# Designing a minibinder against a DUF4402 domain-containing protein

Target, a DUF4402 domain-containing protein from Alphaproteobacteria: MTIKFLTKLSAAAFAFALGISSASAQQVANTNGDANAEIVRALSVTQNVALDFSTIALPVGNTAGTVVLATDGTTSGTFTPTGTPVAGAFTIDGPAAAVATITLPATGVNLTSGANTMVLDTFTSSAPTVTLTGGTGTFTVGGTLNIGASQALGAYTGTYAVQVDIP

Starting binder: MSFDPSQFPDGDWEVAAEVDSSEEAAAYLREHPELLRKRLRLVMWAAPNEPEPLGYRIAARPRQ

A model of the two together, with the target as the first chain:
């Protein structure tokens, strides 16, 4: 037995075929007063908190080293941030009980400040998969900031991909 | 300019859309429910210290 929630039959649903049948939630037509509903899963990934290494004070002529930011927000490595570092935090909404697979970059990404660079790598997630109990789940992301010898001061920016696969 | 495909090549996934927000991604999937019968991949482009992601890619491949 297939249970489909009948969305409101607006002119838009009729005009757009948004109420799909076999290819969409609205495409299966019911012609004789049968009750039909199709559950269309909302699927989204939202960043709730940005990954943030905060402020790192370096001595003049510093040696090369790291700041490791764990998925629980704790830090380790050569340098200790002077601010409050925060792990990235994300929410997945989707099919109840689905198991989402999280993939982070396997190689480092460049953060830049003008002509200067440093590498953000060794991305970690709080779990390799997220089960969407009740249609939602969360995970956090950490990484390793690689600071070069005599690293130029400045605000470093860059991008990293967060991939979520739903079966 | 938001997306850098070198971080996650698509492989055998077919790109269905590139959008600027999670709301637009969800709206796209509501408008294209045939994709919900496929395996879905969402790629978010985030940045350290940036509260808003730069964009999203939706890709799909057939289920077994």
């Amino acid at each position: 037995m297939t249970i489909k929630f009948l969305t409101k039959l607006s002119a838009a649903a009729f005009a757009f075929a948004l109420g799909i049948s076999s290819a969409s939630a609205q495409q299966v037509a019911n012609t004789n007063g049968d009750a039909n509903a199709e559950i269309v899963r909302a699927l989204s990934v939202t960043q709730n908190v940005a990954l943030d290494f905060s402020t790192i004070a370096l001595p003049v002529g510093n040696t090369a080293g790291t700041v490791v930011l764990a998925t629980d927000g704790t830090t380790s490595g050569t340098f200790t941030p002077t601010g409050t570092p925060v792990a990235g935090a994300f929410t997945i909404d989707g099919p109840a009980a689905a198991v989402a697979t999280i993939t982070l970059p396997a190689t480092g990404v460049n953060l830049t400040s003008g002509a200067n660079t440093m590498v953000l790598d060794t991305f970690t997630s709080s779990a390799p998969t997220v089960t969407l109990t009740g249609g939602t789940g969360t995970f956090t992301v950490g990484g390793t900031l690689n600071i070069g010898a005599s690293q130029a001061l400045g605000a470093y920016t860059g991008t990293y991909a967060v991939q979520v696969d739903i079966p | 300019m938001s997306f850098d495909p070198s971080q996650f090549p698509d492989g055998d996934w077919e790109v269905a859309a590139e959008v600027d927000s999670s709301e637009e991604a969800a709206a796209y999937l509501r408008e294209h429910p045939e994709l919900l019968r496929k395996r879905l991949r969402l790629v978010m482009w985030a940045a350290p210290n940036e509260p808003e992601p730069l964009g999203y890619r939706i890709a799909a491949r057939p289920r077994q």

All structures and binding effects described here are predicted by computation, not measured in a laboratory.

## Round 1: Trp13→Tyr

Binder Trp13 sits in a loop and rests against target Asp165. With tyrosine there, the design is expected to be a stronger binder and becomes the baseline. The smaller ring only grazes Asp165, while the hydrophobic contact with target Leu43 shifts from binder Leu42 to Leu36. These contacts do not clearly explain the gain.

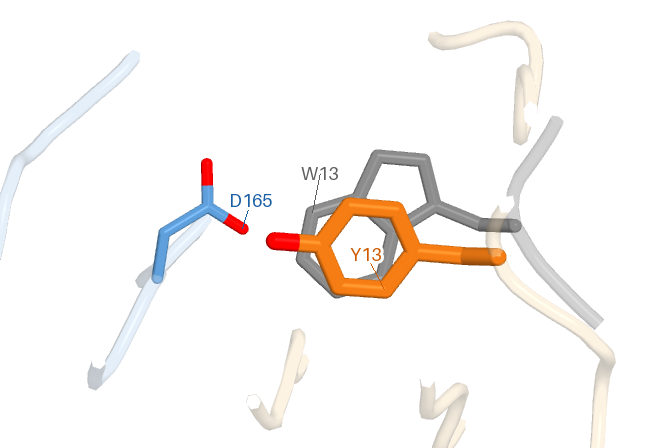
Trp13→Tyr near target Asp165, with the old side chain gray, the new one orange and target residues blue. Throughout, dashed lines are the polar contacts of just the one model drawn; the description keeps to bonds found in a majority of the models.

## Round 2: Phe8→Ile

Phe8, in a binder loop, lies against target Thr103, Leu104, Pro105, Ala161 and Gln163. Isoleucine leaves predicted affinity about level, so the baseline stands. It reaches the same residues, which suggests that this patch does not need an aromatic ring.

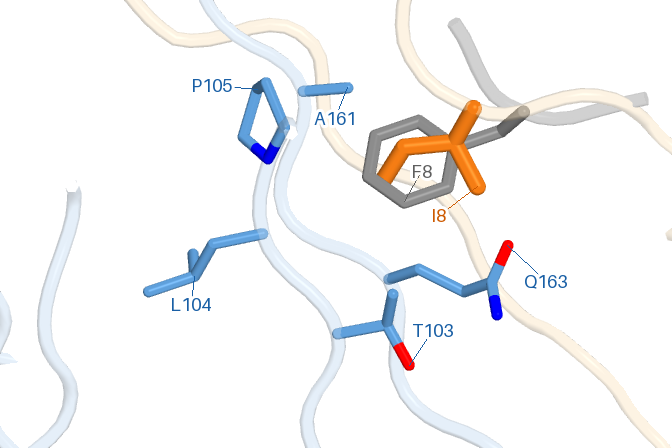
Phe8→Ile beside target Thr103, Leu104, Pro105, Ala161 and Gln163.

## Round 3: Arg41→His

Arg41, on the binder's second strand, touches target Gln163 and forms a salt bridge with Asp165. Predicted affinity falls sharply with histidine, and the change is dropped. Shorter and mostly uncharged, histidine touches only Gln163, so the lost salt bridge is the likely cause.

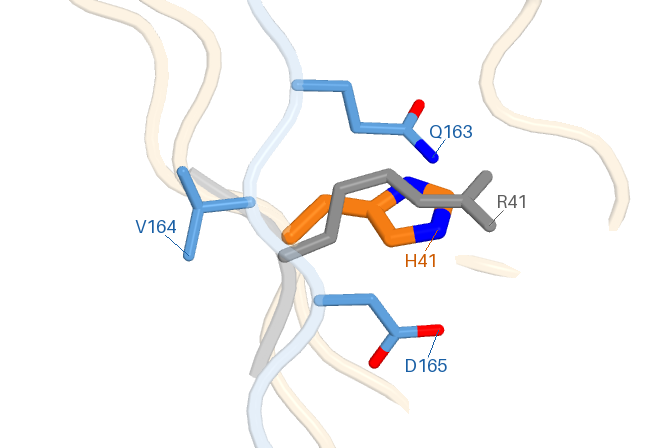
Arg41→His with target Gln163, Val164 and Asp165.

## Round 4: Phe8→Asn/Ala26→Phe/Pro48→Trp

Binder Phe8 covers the patch around target Pro105, Ala26 in the first helix grazes target Leu43, and Pro48 in a loop meets target Leu111 and Tyr160. Together the changes are predicted to destabilize the complex greatly, and none is kept.

Asn8 hydrogen-bonds to target Gln163 but leaves Thr103, Leu104 and Pro105. Phe26 reaches target Ala42. Trp48 gives up Tyr160, spreads over target Leu51, Phe53, Leu111, Leu145 and Thr157, and makes a backbone hydrogen bond with Gly158. The loss cannot be assigned to any one change.

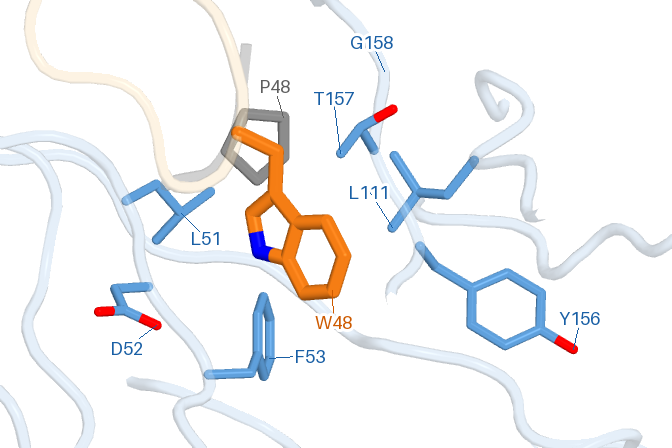
Pro48→Trp among target Leu51, Phe53, Leu111, Thr157 and Gly158.

## Round 5: Met44→Gln

On the binder's second strand, Met44 lies against target Val45, Thr46, Gln47 and Phe90, and its backbone pairs with Val162. The glutamine variant is expected to be a much weaker binder and is set aside. The backbone pairing survives, but the side chain touches only Phe90. A polar amide probably suits this partly hydrophobic site poorly, despite its similar length.

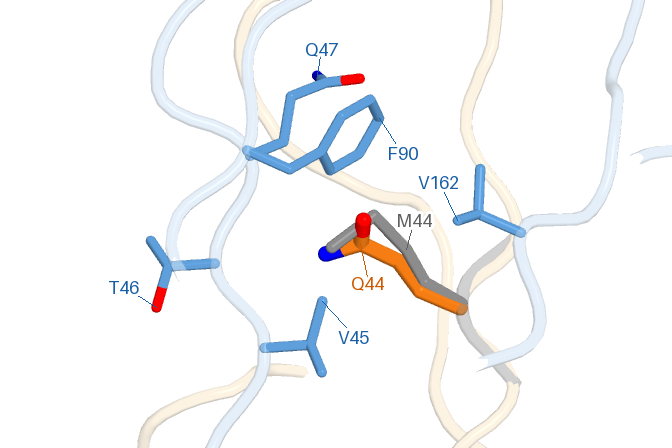
Met44→Gln with target Val45, Thr46, Gln47, Phe90 and Val162.

## Round 6: Gln7→Arg/Ala46→Glu/Glu50→Met

Binder Gln7, in a loop, brushes target Pro105, Val109 and Ala161. Ala46, on the second strand, touches target Tyr160 and pairs with its backbone, while the backbone of loop residue Glu50 hydrogen-bonds to target Gln47. The combination is predicted to be very harmful and is discarded.

Arg7 finds no lasting contact, and Met50 keeps the backbone bond. Glu46 hydrogen-bonds to target Gln47 and presses against Phe90 and Tyr160, while binder Met44 loses target Thr46 and Gln47. Burying a charge beside aromatic rings may be costly, but that change is not tested alone.

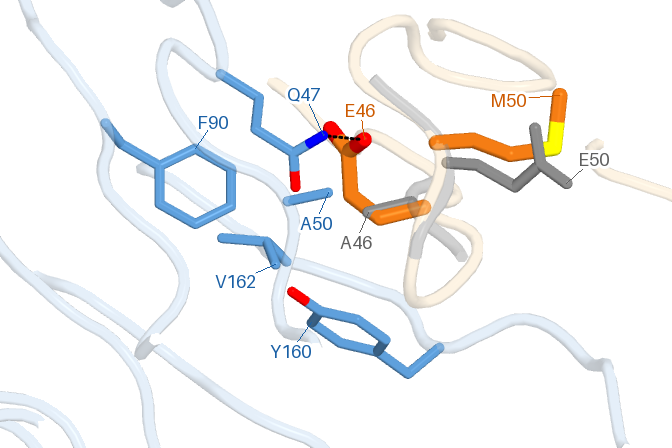
Ala46→Glu/Glu50→Met near target Gln47, Phe90 and Tyr160.

## Round 7: Pro48→Val

Binder Pro48, just past the second strand, rests on target Leu111 and Tyr160. With valine, predicted affinity falls steeply, so proline stays.

Valine keeps both contacts, adds target Leu51, Phe53 and Leu120, and bonds to the Gly158 backbone. However, the backbones of binder Glu50 and Pro51 lose their hydrogen bonds to target Gln47. Proline's rigid ring may hold a loop shape that matters more than extra contacts, which would also fit the tryptophan in round 4.

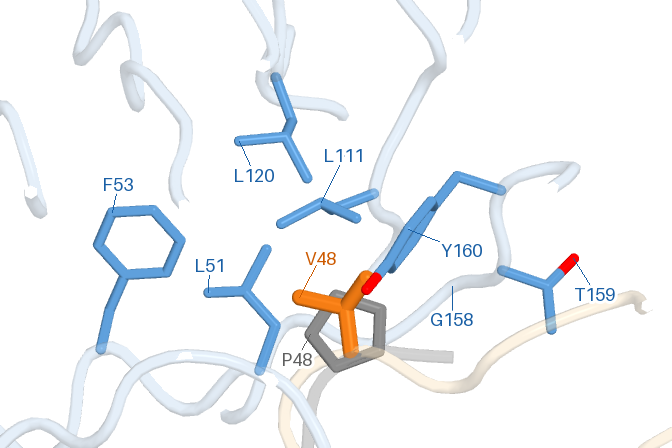
Pro48→Val among target Leu51, Phe53, Leu111, Leu120, Gly158 and Tyr160.

## Round 8: Phe8→Thr

Binder Phe8 spans target Thr103, Leu104, Pro105, Ala161 and Gln163. Threonine is predicted to be harmless but no improvement, and it is not adopted. It touches only Gln163, while binder Leu36 gains a backbone hydrogen bond to target Arg41. Either the ring contributes little or adjustments elsewhere make up for it.

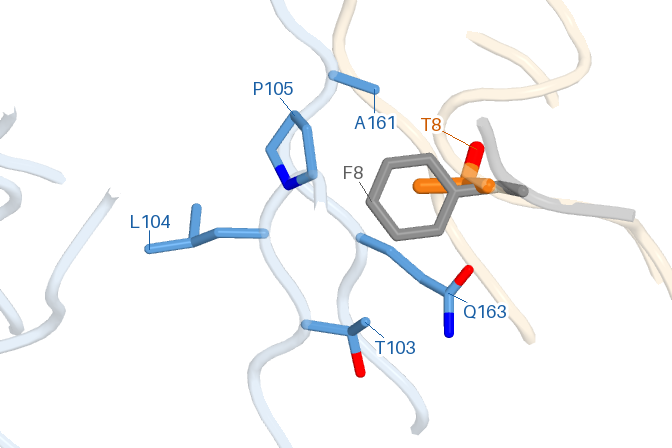
Phe8→Thr beside target Thr103, Leu104, Pro105, Ala161 and Gln163.

## Round 9: Arg41→Val

Binder Arg41 lies across target Gln163 and pairs its charge with Asp165. Valine is predicted to destabilize the complex severely and is rejected. It touches both residues but cannot form the salt bridge. Binder Arg39 now bridges to Asp165, apparently without making up the loss, and binder Tyr56 loses its hydrogen bond to the target Val45 backbone. As with histidine, the positive charge seems to be needed at position 41 itself.

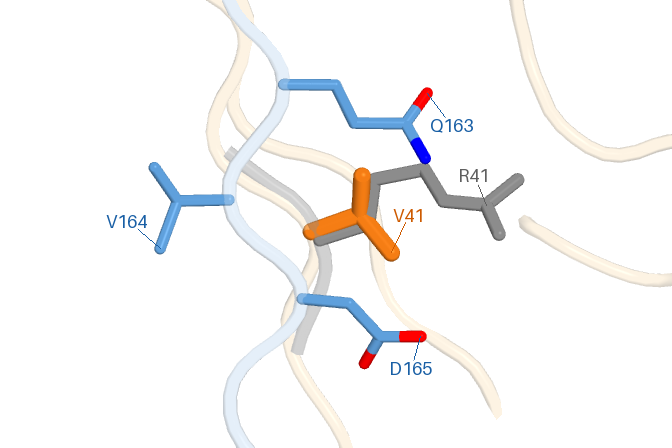
Arg41→Val with target Gln163, Val164 and Asp165.

## Round 10: Phe8→Met

Binder Phe8, which contacts target Thr103, Leu104, Pro105, Ala161 and Gln163, now becomes methionine. Predicted affinity rises, and this design is the new baseline.

Met8 touches the same residues. Binder Gln7 gains a hydrogen bond to the target Thr159 backbone, and binder Arg41 gains one to Gln163. The flexible chain may let its neighbors settle better. Coverage of the patch alone does not explain the gain, since isoleucine covers it too.

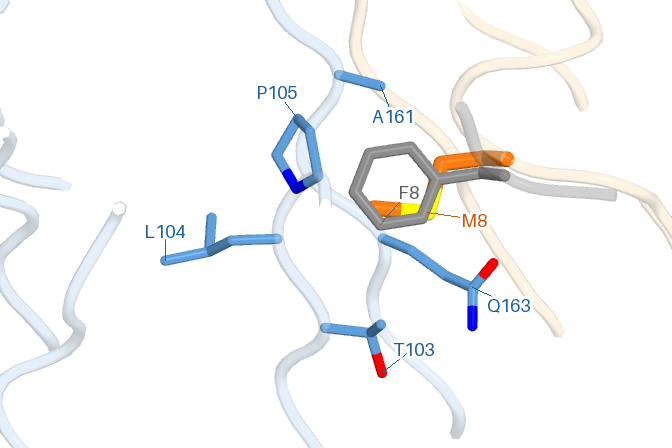
Phe8→Met beside target Thr103, Leu104, Pro105, Ala161 and Gln163.

## Round 11: Met44→Gln

In the new baseline, binder Met44 still meets target Val45, Thr46, Gln47 and Phe90. Glutamine is again predicted to be very harmful, and methionine is retained. Only the Phe90 contact and the backbone pairing with Val162 remain, reinforcing the inference that this site favors a nonpolar side chain.

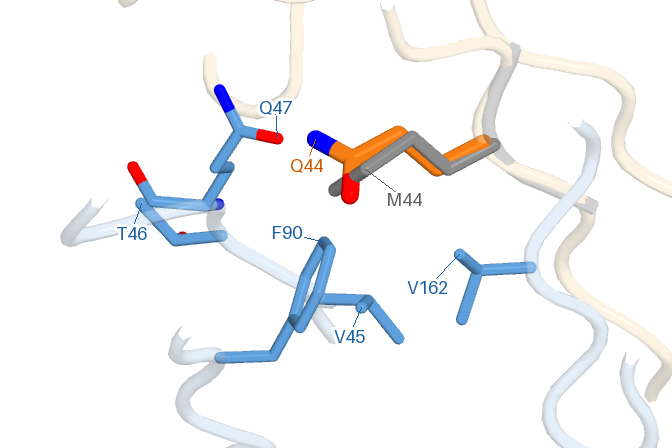
Met44→Gln with target Val45, Thr46, Gln47, Phe90 and Val162.

## Round 12: Glu52→Val

Glu52, in a binder loop, only skims target Gln47. Valine makes no real difference to predicted affinity and is not kept. It stays just as peripheral, so the charge here probably matters little.

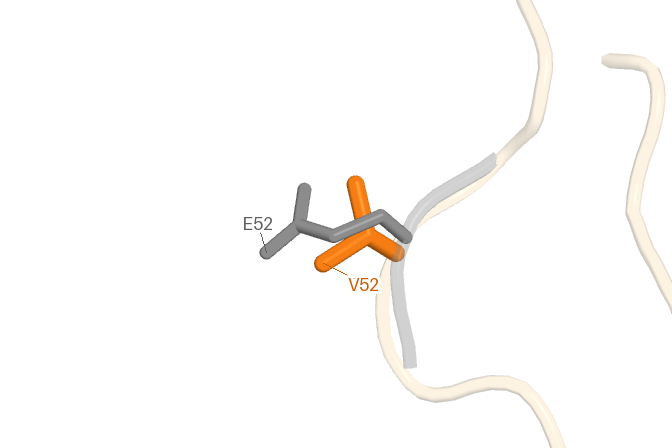
Glu52→Val, with no target residue close enough to be drawn.

## Round 13: Arg30→Met

Arg30, in the binder's first helix, makes glancing contact with target Leu6. The methionine variant is expected to bind about as well, and the baseline is unchanged. Met30 merely grazes target Ala42, so neither side chain appears to contribute much.

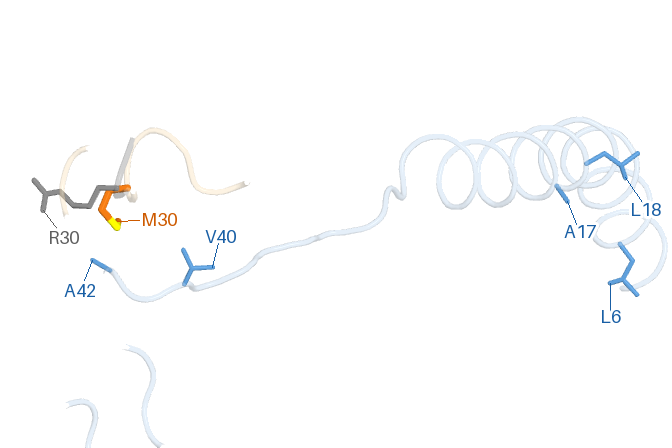
Arg30→Met near target Leu6, Val40 and Ala42.

## Round 14: Ser22→Arg/Ala46→Leu/Glu50→Arg

Ser22, in the binder's first helix, brushes target Ser44, Val45 and Thr46. Binder Ala46 touches and pairs with target Tyr160, and the Glu50 backbone bonds to target Gln47. The trio is predicted to stabilize the complex, and all three changes enter the baseline.

Arg22 rests against target Thr46, and Arg50 preserves the backbone bond. Leu46 keeps Tyr160 and extends to target Gln47, Phe90 and Val162. Filling this largely hydrophobic space is a plausible benefit, in contrast to placing glutamate there in round 6, but no variant separates the three contributions.

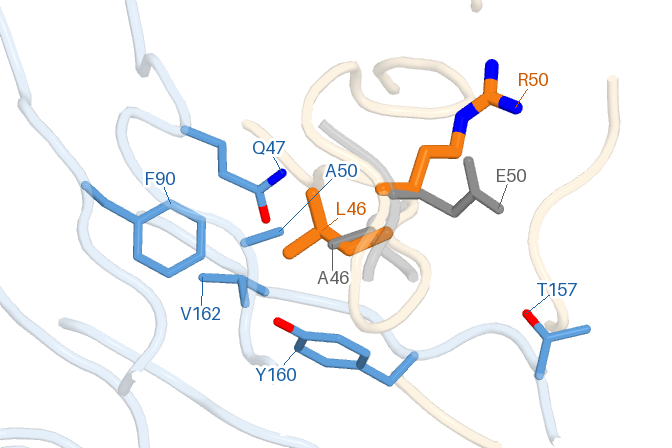
Ala46→Leu/Glu50→Arg near target Gln47, Phe90, Tyr160 and Val162.

## Round 15: Asn49→Thr

Binder loop residue Asn49 touches target Asp52 and makes a backbone hydrogen bond with target Leu51. Predicted affinity holds steady with threonine, and asparagine stays. Both interactions persist, as is reasonable for a similar small polar residue bonding through its main chain.

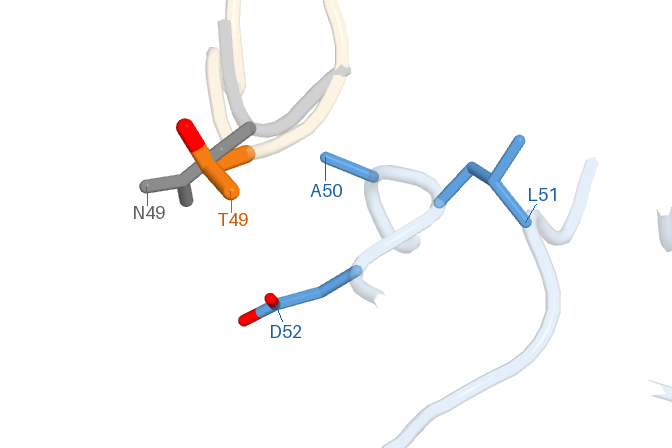
Asn49→Thr beside target Ala50, Leu51 and Asp52.

## Round 16: Pro51→Leu

In the same binder loop, the Pro51 backbone hydrogen-bonds to target Gln47. Leucine is predicted to be harmless, though no better, and is not carried forward. It keeps the bond and adds contacts with target Gln47, Asn48 and Val49. This partly polar surface may offer a hydrophobic side chain little reward.

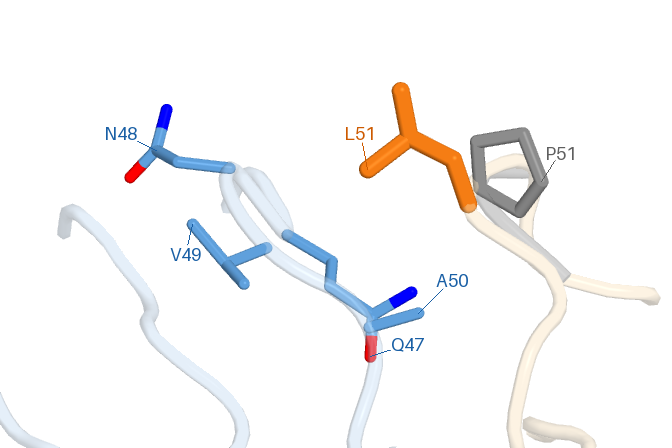
Pro51→Leu with target Gln47, Asn48, Val49 and Ala50.

## Round 17: Val43→Arg

Val43, on the binder's second strand, leans against target Gln163. The arginine variant is expected to be a weaker binder, so valine remains. Arg43 hydrogen-bonds to Gln163 and reaches target Ala161, which binder Gln7 no longer rests against. Crowding of that loop, or the loss of a strand-favoring valine, may outweigh the new bond.

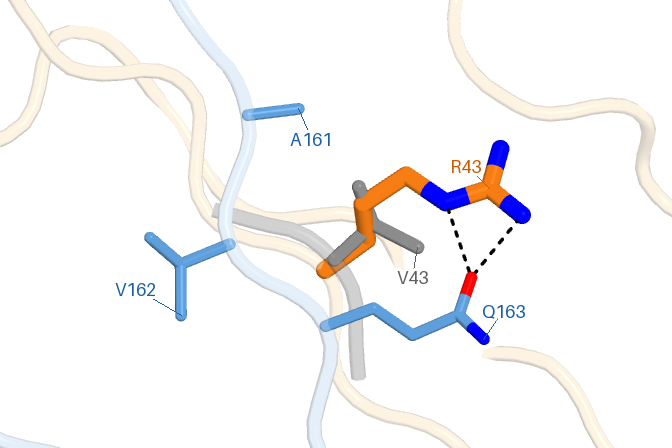
Val43→Arg with target Ala161, Val162 and Gln163.

## The final design

The best design overall comes from round 14 and carries Phe8→Met/Trp13→Tyr/Ser22→Arg/Ala46→Leu/Glu50→Arg. It is expected to be a much stronger binder than the starting design, and its interface is predicted with confidence.

Final binder: MSFDPSQMPDGDYEVAAEVDSREEAAAYLREHPELLRKRLRLVMWLAPNRPEPLGYRIAARPRQ

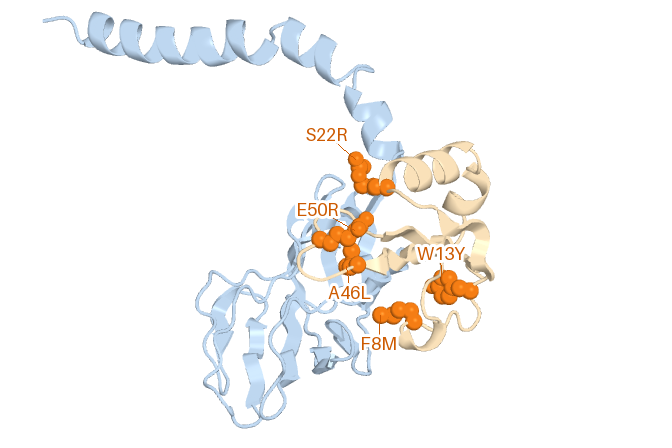
The final complex, with the target pale blue, the binder pale orange and side chains that differ from the start as orange spheres.

## What this target wants from a binder

The predictions favor a binder strand running antiparallel to target Tyr160 through Ile166, paired through the backbones of binder positions 40, 42, 44 and 46. Along it, they favor arginine at 41 for the salt bridge to target Asp165, valine over arginine at 43, and nonpolar methionine at 44 against target Val45 and Phe90. Leucine at 46, beside target Phe90 and Tyr160, is supported only in combination with arginines at 22 and 50.

In the binder's loops, the predictions favor proline at 48, methionine at 8 and tyrosine over tryptophan at 13. Binder positions 30, 49, 51 and 52 tolerate the replacements tried without gaining from them.

The changes to avoid are removing the charge at 41, putting a polar amide at 44, replacing the proline at 48 and, less certainly, placing an acid at 46. Extra contacts alone are no guide to predicted affinity, especially when they displace existing ones.